Side-chain swaps in an antibody Fv against a bacterial phosphoesterase

The starting design was an antibody Fv, modelled with both variable domains resting on loops and neighbouring strands of a bacterial phosphoesterase. All structures and binding changes here came from computer prediction rather than laboratory measurement. Residues are numbered sequentially along each chain.

Target sequence: MSDASLVIGLISDTHGQVRADVHRALGGVAFILHAGDVCGDEVLMELDLIAPTIAVRGNCDDPDHPRLVRAIERVERGVRIHVSHGHELGVPTVDRLLAAYDADVIVYGHTHRPLFARAGARLVVNPGAAGPRRFDIVPSVARLTIGAGGAVDVELVELSA

Starting design: VH: QVQLVQSGSELKKPGASVKVSCKASEYLLKNSFINWVKQAPGQGFEWMGWILTLTGSTTYAQGFTGRFVFSLDTSVSTAYLQISSLKAEDTATYYCANTDGKGFEYWGQGTTVTVSS VL: DVVMTQTPPSLPVNPGEPASISCRSSQSLLDYDGDTYLHWYLQKPGQSPQLLIYKASNRASGVPDRFSGSGSGTDFTLKISWVEAEDVGVYFCSQSLEIPATFGGGTKLEIK

Predicted complex (target, then binder):
Amino acid sequence: MSDASLVIGLISDTHGQVRADVHRALGGVAFILHAGDVCGDEVLMELDLIAPTIAVRGNCDDPDHPRLVRAIERVERGVRIHVSHGHELGVPTVDRLLAAYDADVIVYGHTHRPLFARAGARLVVNPGAAGPRRFDIVPSVARLTIGAGGAVDVELVELSA
Amino acid sequence: QVQLVQSGSELKKPGASVKVSCKASEYLLKNSFINWVKQAPGQGFEWMGWILTLTGSTTYAQGFTGRFVFSLDTSVSTAYLQISSLKAEDTATYYCANTDGKGFEYWGQGTTVTVSS
Amino acid sequence: DVVMTQTPPSLPVNPGEPASISCRSSQSLLDYDGDTYLHWYLQKPGQSPQLLIYKASNRASGVPDRFSGSGSGTDFTLKISWVEAEDVGVYFCSQSLEIPATFGGGTKLEIK
């Protein structure tokens, strides 16, 4: 037990690639939550070298993959965290995500767009896409920090090359 | 209402500088890319690069990495293109345009920069 | 850079008749997400461009249903089922899969 903050790595839409810079960007996190479109076992194995990794299924993932779940529901220091890919909502807007899921922090992917939106005490997070570089995609991950009193902060970390 | 409103056209001497503004609705500045696109007289379009409104991160196309600077002032919902050491070949209409995965969805009205001795 | 080749460069059309514009890319525009990042724009005389079709076949908001896009991979077509006077201008295809974004050379549509 410690007054130190809990730091959770958030990553999404790797599409079969783990950029070398992910090791720096998610260094020191307690565990990693992957918001789907993993697209290969080698991604999970690489992320496990950084920290224990839990992943949801995205639209490009094998629906029967034994390590991928439909959604993650966790409580960390009293903070309720939901993770799903978002494709299950069609177009995952902030309003649709807040309506669909009853959590303090809602993490999603699918759009490849980083997004941090606060609605009162609730936070909606897309860490962006961490996979191959494309036009109007800046590869990124996020670091979610939960303080001892349950205060929630999030930081986008852009990935180089 | 989504709008990108650019500053007025400019006549400049070679060697001068110009700063083109692009005022965006607050919605666009929260979560989009503001792109700059050059259209020389009688020519097609050339993508110059972007600025990500969430972080201020920039990407420049090759050929636009030197004299061209993108910046953002979120307090007035405005993106900027600054061109220094103006040359005759910089004569063009410059557009700002947003992208968020659907190509260039909204365009400013364009700012014509004319560089003439 | 992805080269975008448009044909024809000029397209005179009688009012009420169909029009078809071709765009070819130097590489596939299909991404791993299953979407094709090919878009069509119209620049009417004296105006900035407007988005007509995004991701090969989706009409942008407010675009009449007489405009349609088709194609996949490297070959794409914009069709106008019947041309109206307001359709005059220069049509451009573009890709937004790779950096830099690139545009076709344009097709000037004119009323005969």

Target Phe135 sat between the domains, surrounded by heavy Trp47, Trp50, Thr99 and Phe104 and light Ser96, Ile99 and Ala101. Light Asp31 formed a salt bridge with target Arg134, while heavy Thr55 and Ser57 hydrogen-bonded to target Glu158. Each round was compared with the best design so far, called the reference.

The first round combined heavy F104Q with light Y32K and I99Y. Heavy Phe104 had touched target Phe135, light Tyr32 target His15, His112 and Pro132, and light Ile99 target Arg133 and Phe135. Together the swaps probably impaired binding. The variant could not be placed reliably, perhaps because the nonpolar surroundings of Phe135 were disturbed, though no single swap could be blamed.

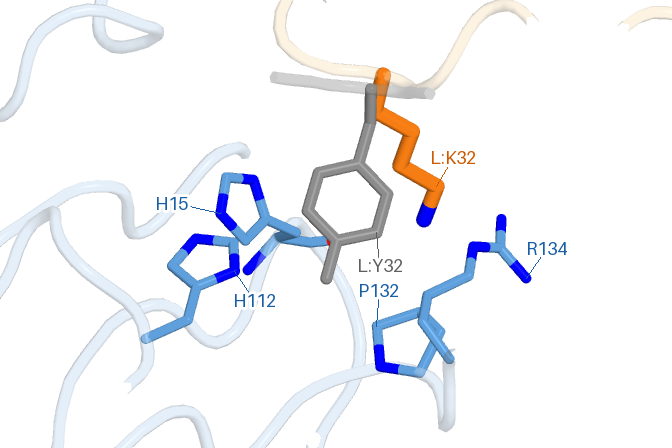
Light Y32K overlaid on the reference pose near target His15, His112, Pro132 and Arg134, with the old side chain gray, the new one orange and target residues blue. In every panel, a dashed line is a polar contact in that particular model; the text follows the consensus of the predictions, so the two can differ.

Round two paired light Y32I, at the same tyrosine, with light L97Y, where the leucine shared a backbone hydrogen bond with target Phe135. Compared with the reference, this binder showed a predicted loss of affinity, and its position was uncertain. Isoleucine may have been a poor substitute for a flat ring against the histidines, but the swaps were not separated.

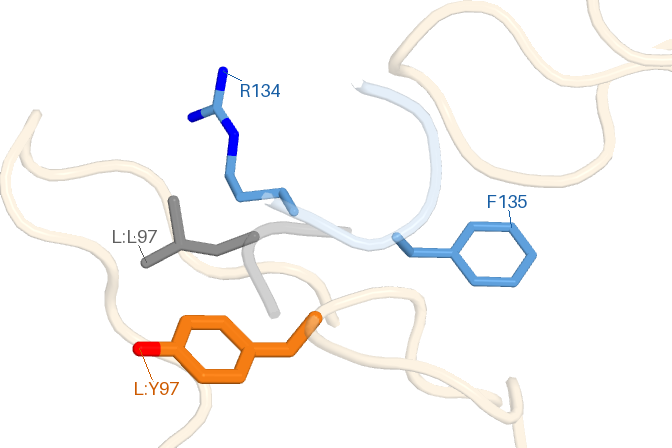
Light L97Y beside target Arg134 and Phe135.

Round three made light S96Y and E98D. Ser96 had pressed against target Phe135, which Glu98 only grazed. The variant's modelled grip was looser than before. No dependable arrangement emerged, possibly because tyrosine needed more room than the serine's site offered.

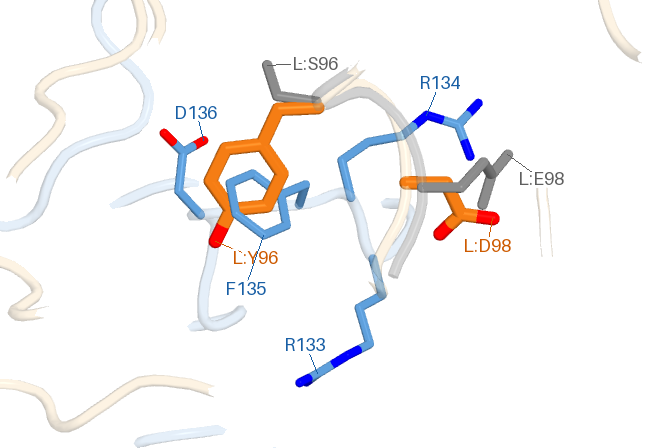
Light S96Y and E98D overlaid on the reference pose, with target Arg133, Arg134, Phe135 and Asp136.

In round four, heavy G101S replaced a CDR-H3 glycine whose backbone hydrogen-bonded to target Asp136. The model estimated that it diminished binding, and gave no trustworthy pose. Glycine can adopt backbone angles that other residues resist, so even serine may have distorted the loop.

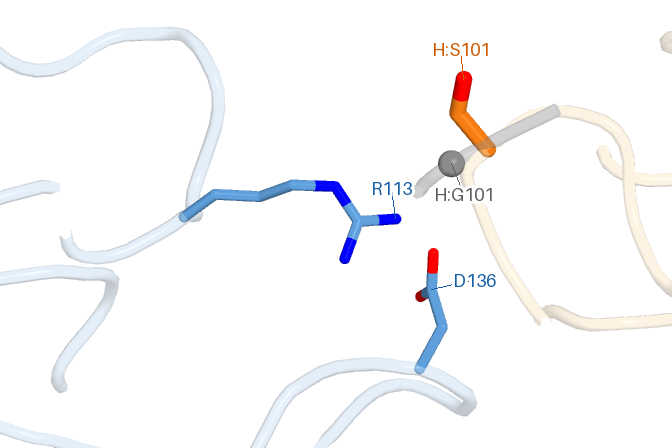
Heavy G101S near target Arg113 and Asp136.

Round five put a large ring at the same Asp136 contact with heavy G101Y. The computed verdict was detrimental, again without a settled pose. Since small and large side chains both fared badly, the position probably depended on glycine's flexibility or its lack of bulk.

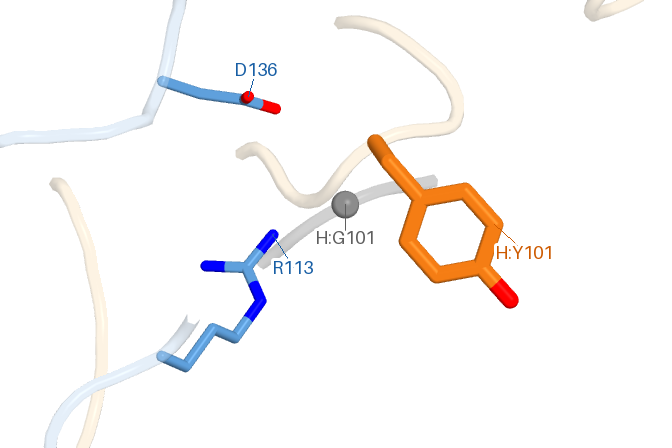
Heavy G101Y near target Arg113 and Asp136.

Round six introduced light S96G and I99A. Both original residues had touched target Phe135, and Ile99 also met target Arg133. The pair probably weakened binding. The complex was poorly defined, and trimming both side chains may have left Phe135 loosely enclosed.

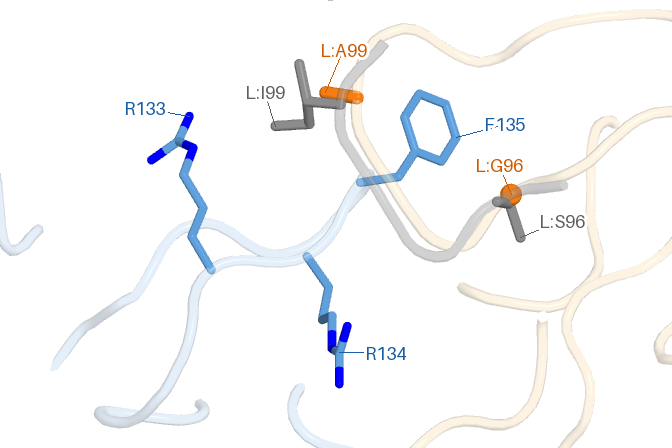
Light I99A and S96G with target Arg133, Arg134 and Phe135.

Round seven tried heavy L54F in CDR-H2, where the leucine lay against target Pro114. Relative to the reference, the binder showed a predicted gain in affinity. Phe54 kept Pro114 and reached target Leu115 and Phe116. Heavy Leu52 also met Pro114, although heavy Asp100 lost a backbone hydrogen bond to target Arg113. The broader ring likely covered more of this nonpolar strand surface, and the variant became the reference.

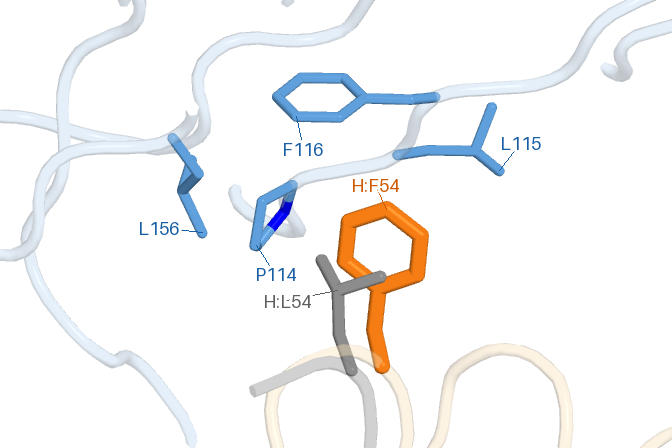
Heavy L54F with target Pro114, Leu115, Phe116 and Leu156.

Round eight joined heavy L52F and D100N. Leu52 had rested on target Pro114 and Val138, while Asp100 only brushed target Arg113 and Asp136. The variant's predicted grip was tighter than before, and both swaps were kept. Each new residue had the same partners as the old. Heavy Phe54 gained target Leu156 and heavy Thr55 settled against target Glu158, while heavy Phe33 left Arg113. Fuller packing or the removal of a negative charge near Asp136 could explain the gain.

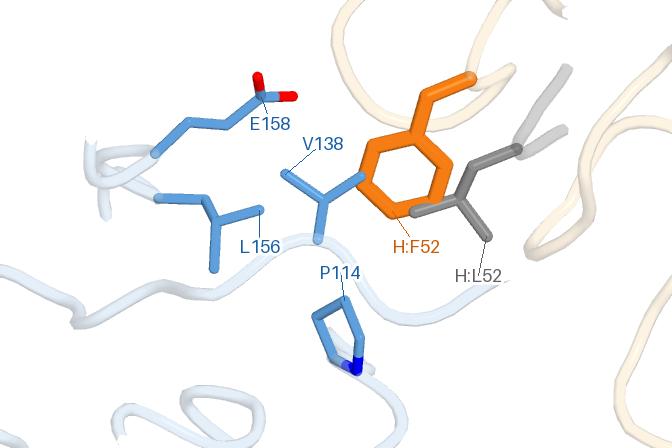
Heavy L52F with target Pro114, Val138, Leu156 and Glu158.

Round nine combined heavy N35D with light D31G and A101W. Heavy Asn35 had skimmed target Phe135, light Ala101 had packed against it, and light Asp31 had paired with target Arg134. The model estimated that the set greatly diminished binding, and the docking was uncertain. Removing the salt bridge, adding charge beside Phe135 and crowding its ring were all plausible causes.

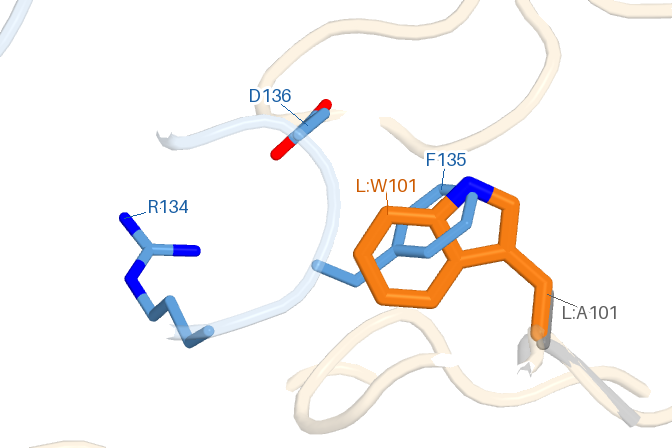
Light A101W overlaid on the reference pose, with target Arg134, Phe135 and Asp136.

Round ten tested heavy T99I, at a threonine touching target Phe135 and Asp136. The predicted verdict was strongly detrimental, with no reliable binding geometry. Isoleucine is larger and lacks a hydroxyl, which probably suited this close spot beside a carboxylate poorly.

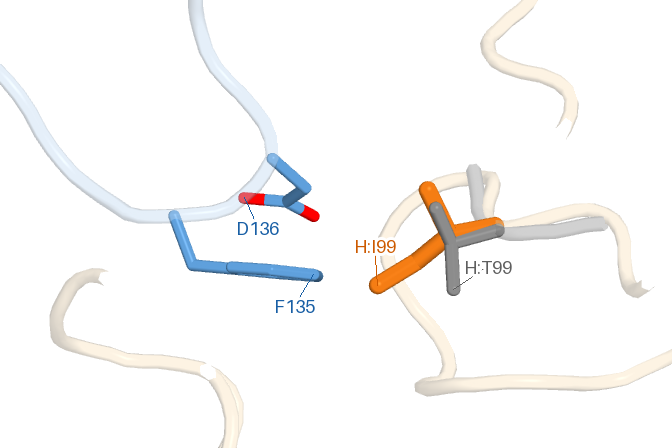
Heavy T99I beside target Phe135 and Asp136.

In round eleven, light S96D changed the serine lining the space around target Phe135. It probably impaired binding severely. Asp96 still touched Phe135 but lay near target Asp136, and light Ile99 lost target Arg133. Repulsion between the two carboxylates was the likely cost.

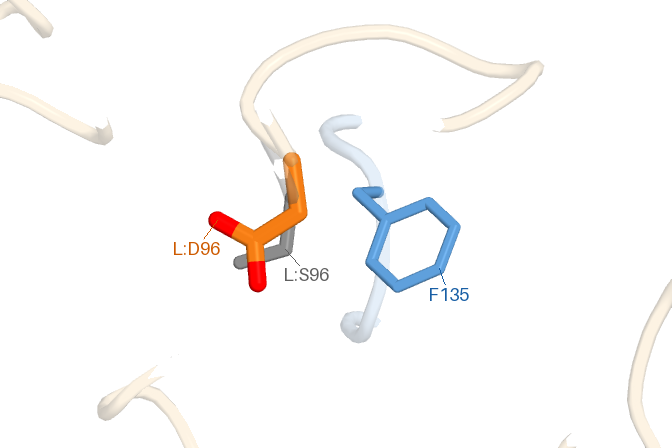
Light S96D beside target Phe135.

Round twelve made light L97F and E98Y. Leu97 now lay against target Arg134 as well as bonding to the Phe135 backbone, and Glu98 had little contact with Phe135. Against the reference, the binder showed a computed gain in affinity, so both swaps were carried forward. Their contacts were unchanged. Elsewhere, light Asp33 gained a hydrogen bond to target Asn59 and light Ile99 met Arg134, while heavy Phe54 and Thr99 lost packing on target Leu115 and Asp136 respectively. A ring can lie favorably along arginine, but the contacts did not reveal which swap helped.

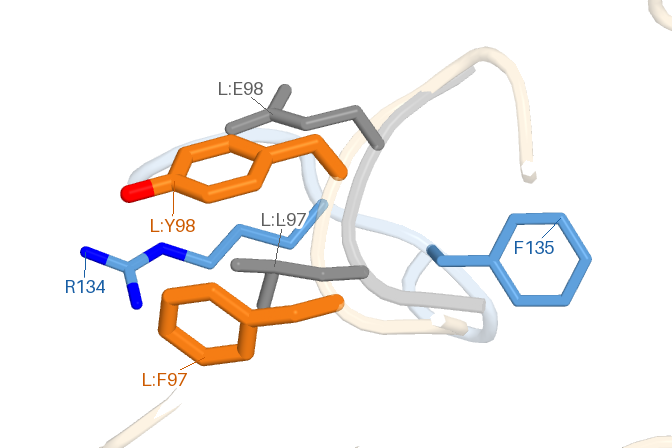
Light L97F and E98Y with target Arg134 and Phe135.

Round thirteen paired heavy N31S and G101R. Asn31 had hydrogen-bonded to the backbone of target Pro114, and Gly101 to target Asp136. The variant's modelled grip was far looser than before. Ser31 preserved its bond, but Arg101 bonded to the backbone of target His110 instead of holding Asp136. New contacts from heavy Phe33 to target Ile137 and heavy Thr99 to target Arg113 did not compensate. Given the earlier rounds, losing the glycine was the likelier cause.

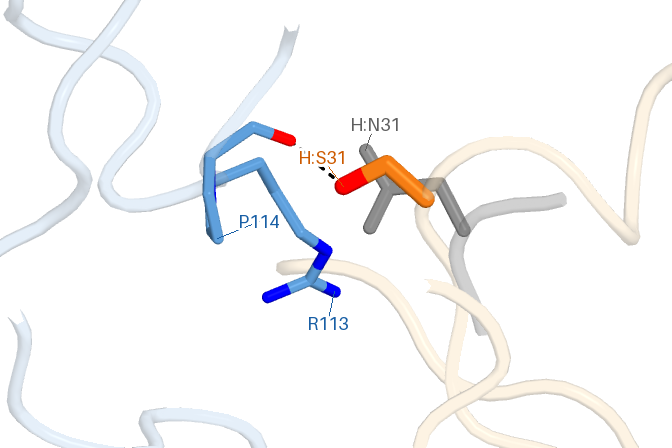
Heavy N31S near target Arg113 and Pro114.

Round fourteen combined heavy F52L with light F97I. Phe52 had covered target Pro114 and Val138, while Phe97 lay along target Arg134 and bonded to the Phe135 backbone. The model estimated that the swaps sharply diminished binding, and it could not place the variant with confidence. Aliphatic side chains may have covered these surfaces less well, though either ring could have been the important one.

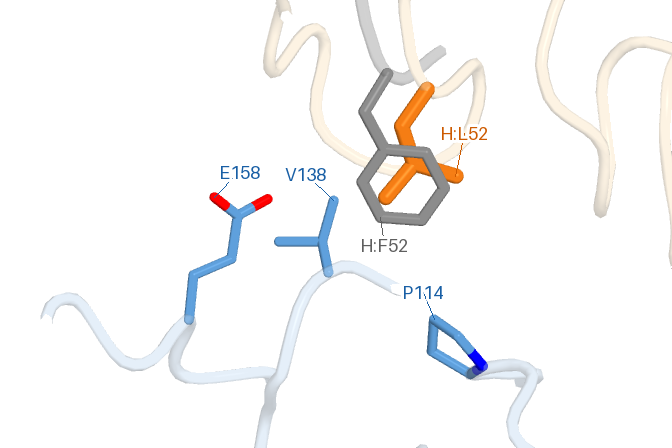
Heavy F52L with target Pro114, Val138 and Glu158.

Round fifteen brought together heavy I34M, heavy T99S and light Y32F. Ile34 had no lasting target contact. Thr99 touched target Phe135 and hydrogen-bonded to Asp136, and Tyr32 both packed and hydrogen-bonded with target His15 and His112. The computed verdict was beneficial, and all three entered the reference. Met34 stayed clear of the target, Ser99 kept only the Asp136 bond, and Phe32 kept only its packing on His15. Heavy Phe33 gained target Ile137, while light Asp33 came near the similarly charged target Asp37. These mostly reduced contacts did not explain the gain.

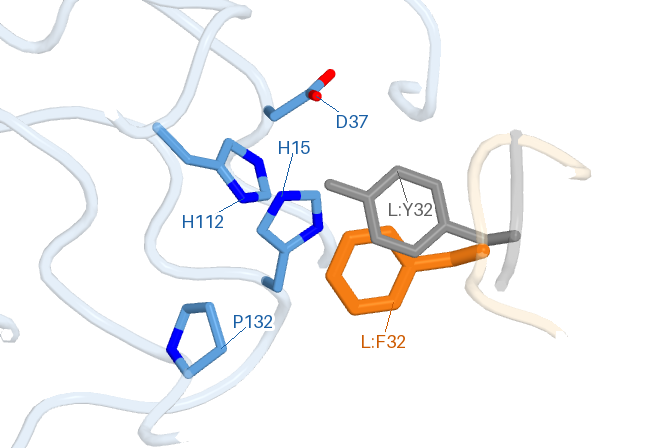
Light Y32F with target His15, Asp37, His112 and Pro132.

Round sixteen made heavy F33W and light A101G. Phe33 had spanned target Asp136, Ile137 and Val138, and Ala101 had touched target Phe135. The pair probably impaired binding greatly, leaving the pose unresolved. Tryptophan may have been too bulky, or glycine may have opened a gap beside Phe135.

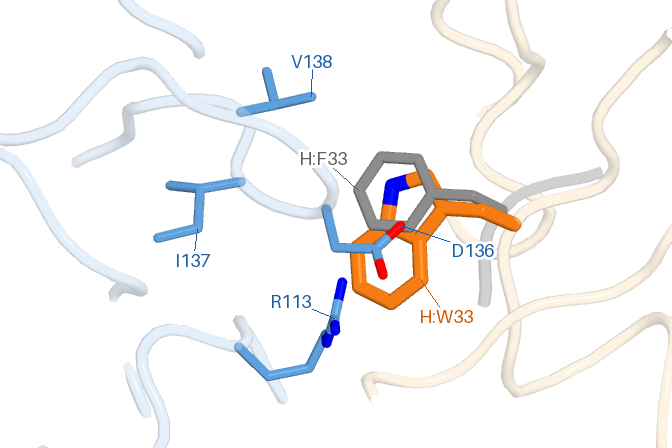
Heavy F33W overlaid on the reference pose, with target Arg113, Asp136, Ile137 and Val138.

Round seventeen tried heavy N100T, at an asparagine that by then hydrogen-bonded to target Arg113. Compared with the reference, the binder showed essentially no change in predicted affinity. Thr100 packed against Arg113 instead, while heavy Asn31 gained a hydrogen bond to that arginine and light Tyr37 gained one to target Arg134. The exchanges apparently balanced, and Asn100 stayed.

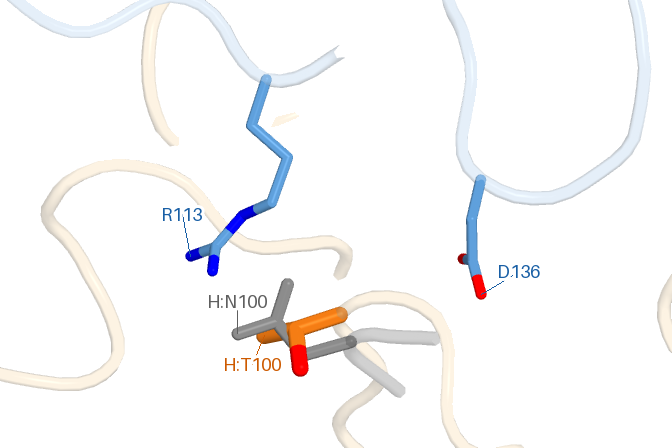
Heavy N100T near target Arg113 and Asp136.

The best design overall came from round fifteen, carrying heavy I34M, L52F, L54F, T99S and D100N and light Y32F, L97F and E98Y. Its interface was modelled confidently, and it was predicted to bind far better than the start.

Final design: VH: QVQLVQSGSELKKPGASVKVSCKASEYLLKNSFMNWVKQAPGQGFEWMGWIFTFTGSTTYAQGFTGRFVFSLDTSVSTAYLQISSLKAEDTATYYCANSNGKGFEYWGQGTTVTVSS VL: DVVMTQTPPSLPVNPGEPASISCRSSQSLLDFDGDTYLHWYLQKPGQSPQLLIYKASNRASGVPDRFSGSGSGTDFTLKISWVEAEDVGVYFCSQSFYIPATFGGGTKLEIK

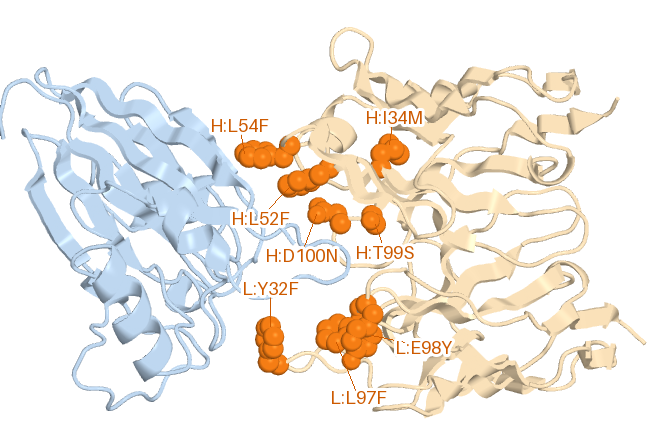
The whole final complex, with the target pale blue, the binder pale orange and side chains differing from the start as orange spheres.

The predictions favored a binder that enclosed target Phe135 with heavy Trp47, Trp50 and Phe104 and light Ser96, Ile99 and Ala101. Beside that pocket, target Asp136 was best met by glycine at heavy 101 and a small hydroxyl-bearing residue at heavy 99, and target Arg134 by an aspartate at light 31. The clearest gain came from phenylalanine at heavy 54, over the nonpolar patch of target Pro114, Leu115, Phe116 and Leu156. Phenylalanines at heavy 52 and light 32 and 97 were favored only within combined swaps. Heavy Phe33 covered target Asp136 to Val138, the hydroxyls at heavy 55 and 57 held target Glu158, and heavy 100 accepted asparagine or threonine. The predictions argued against replacing heavy Gly101, putting isoleucine at heavy 99 or adding negative charge near target Asp136 and, less directly, against crowding or hollowing the pocket around Phe135.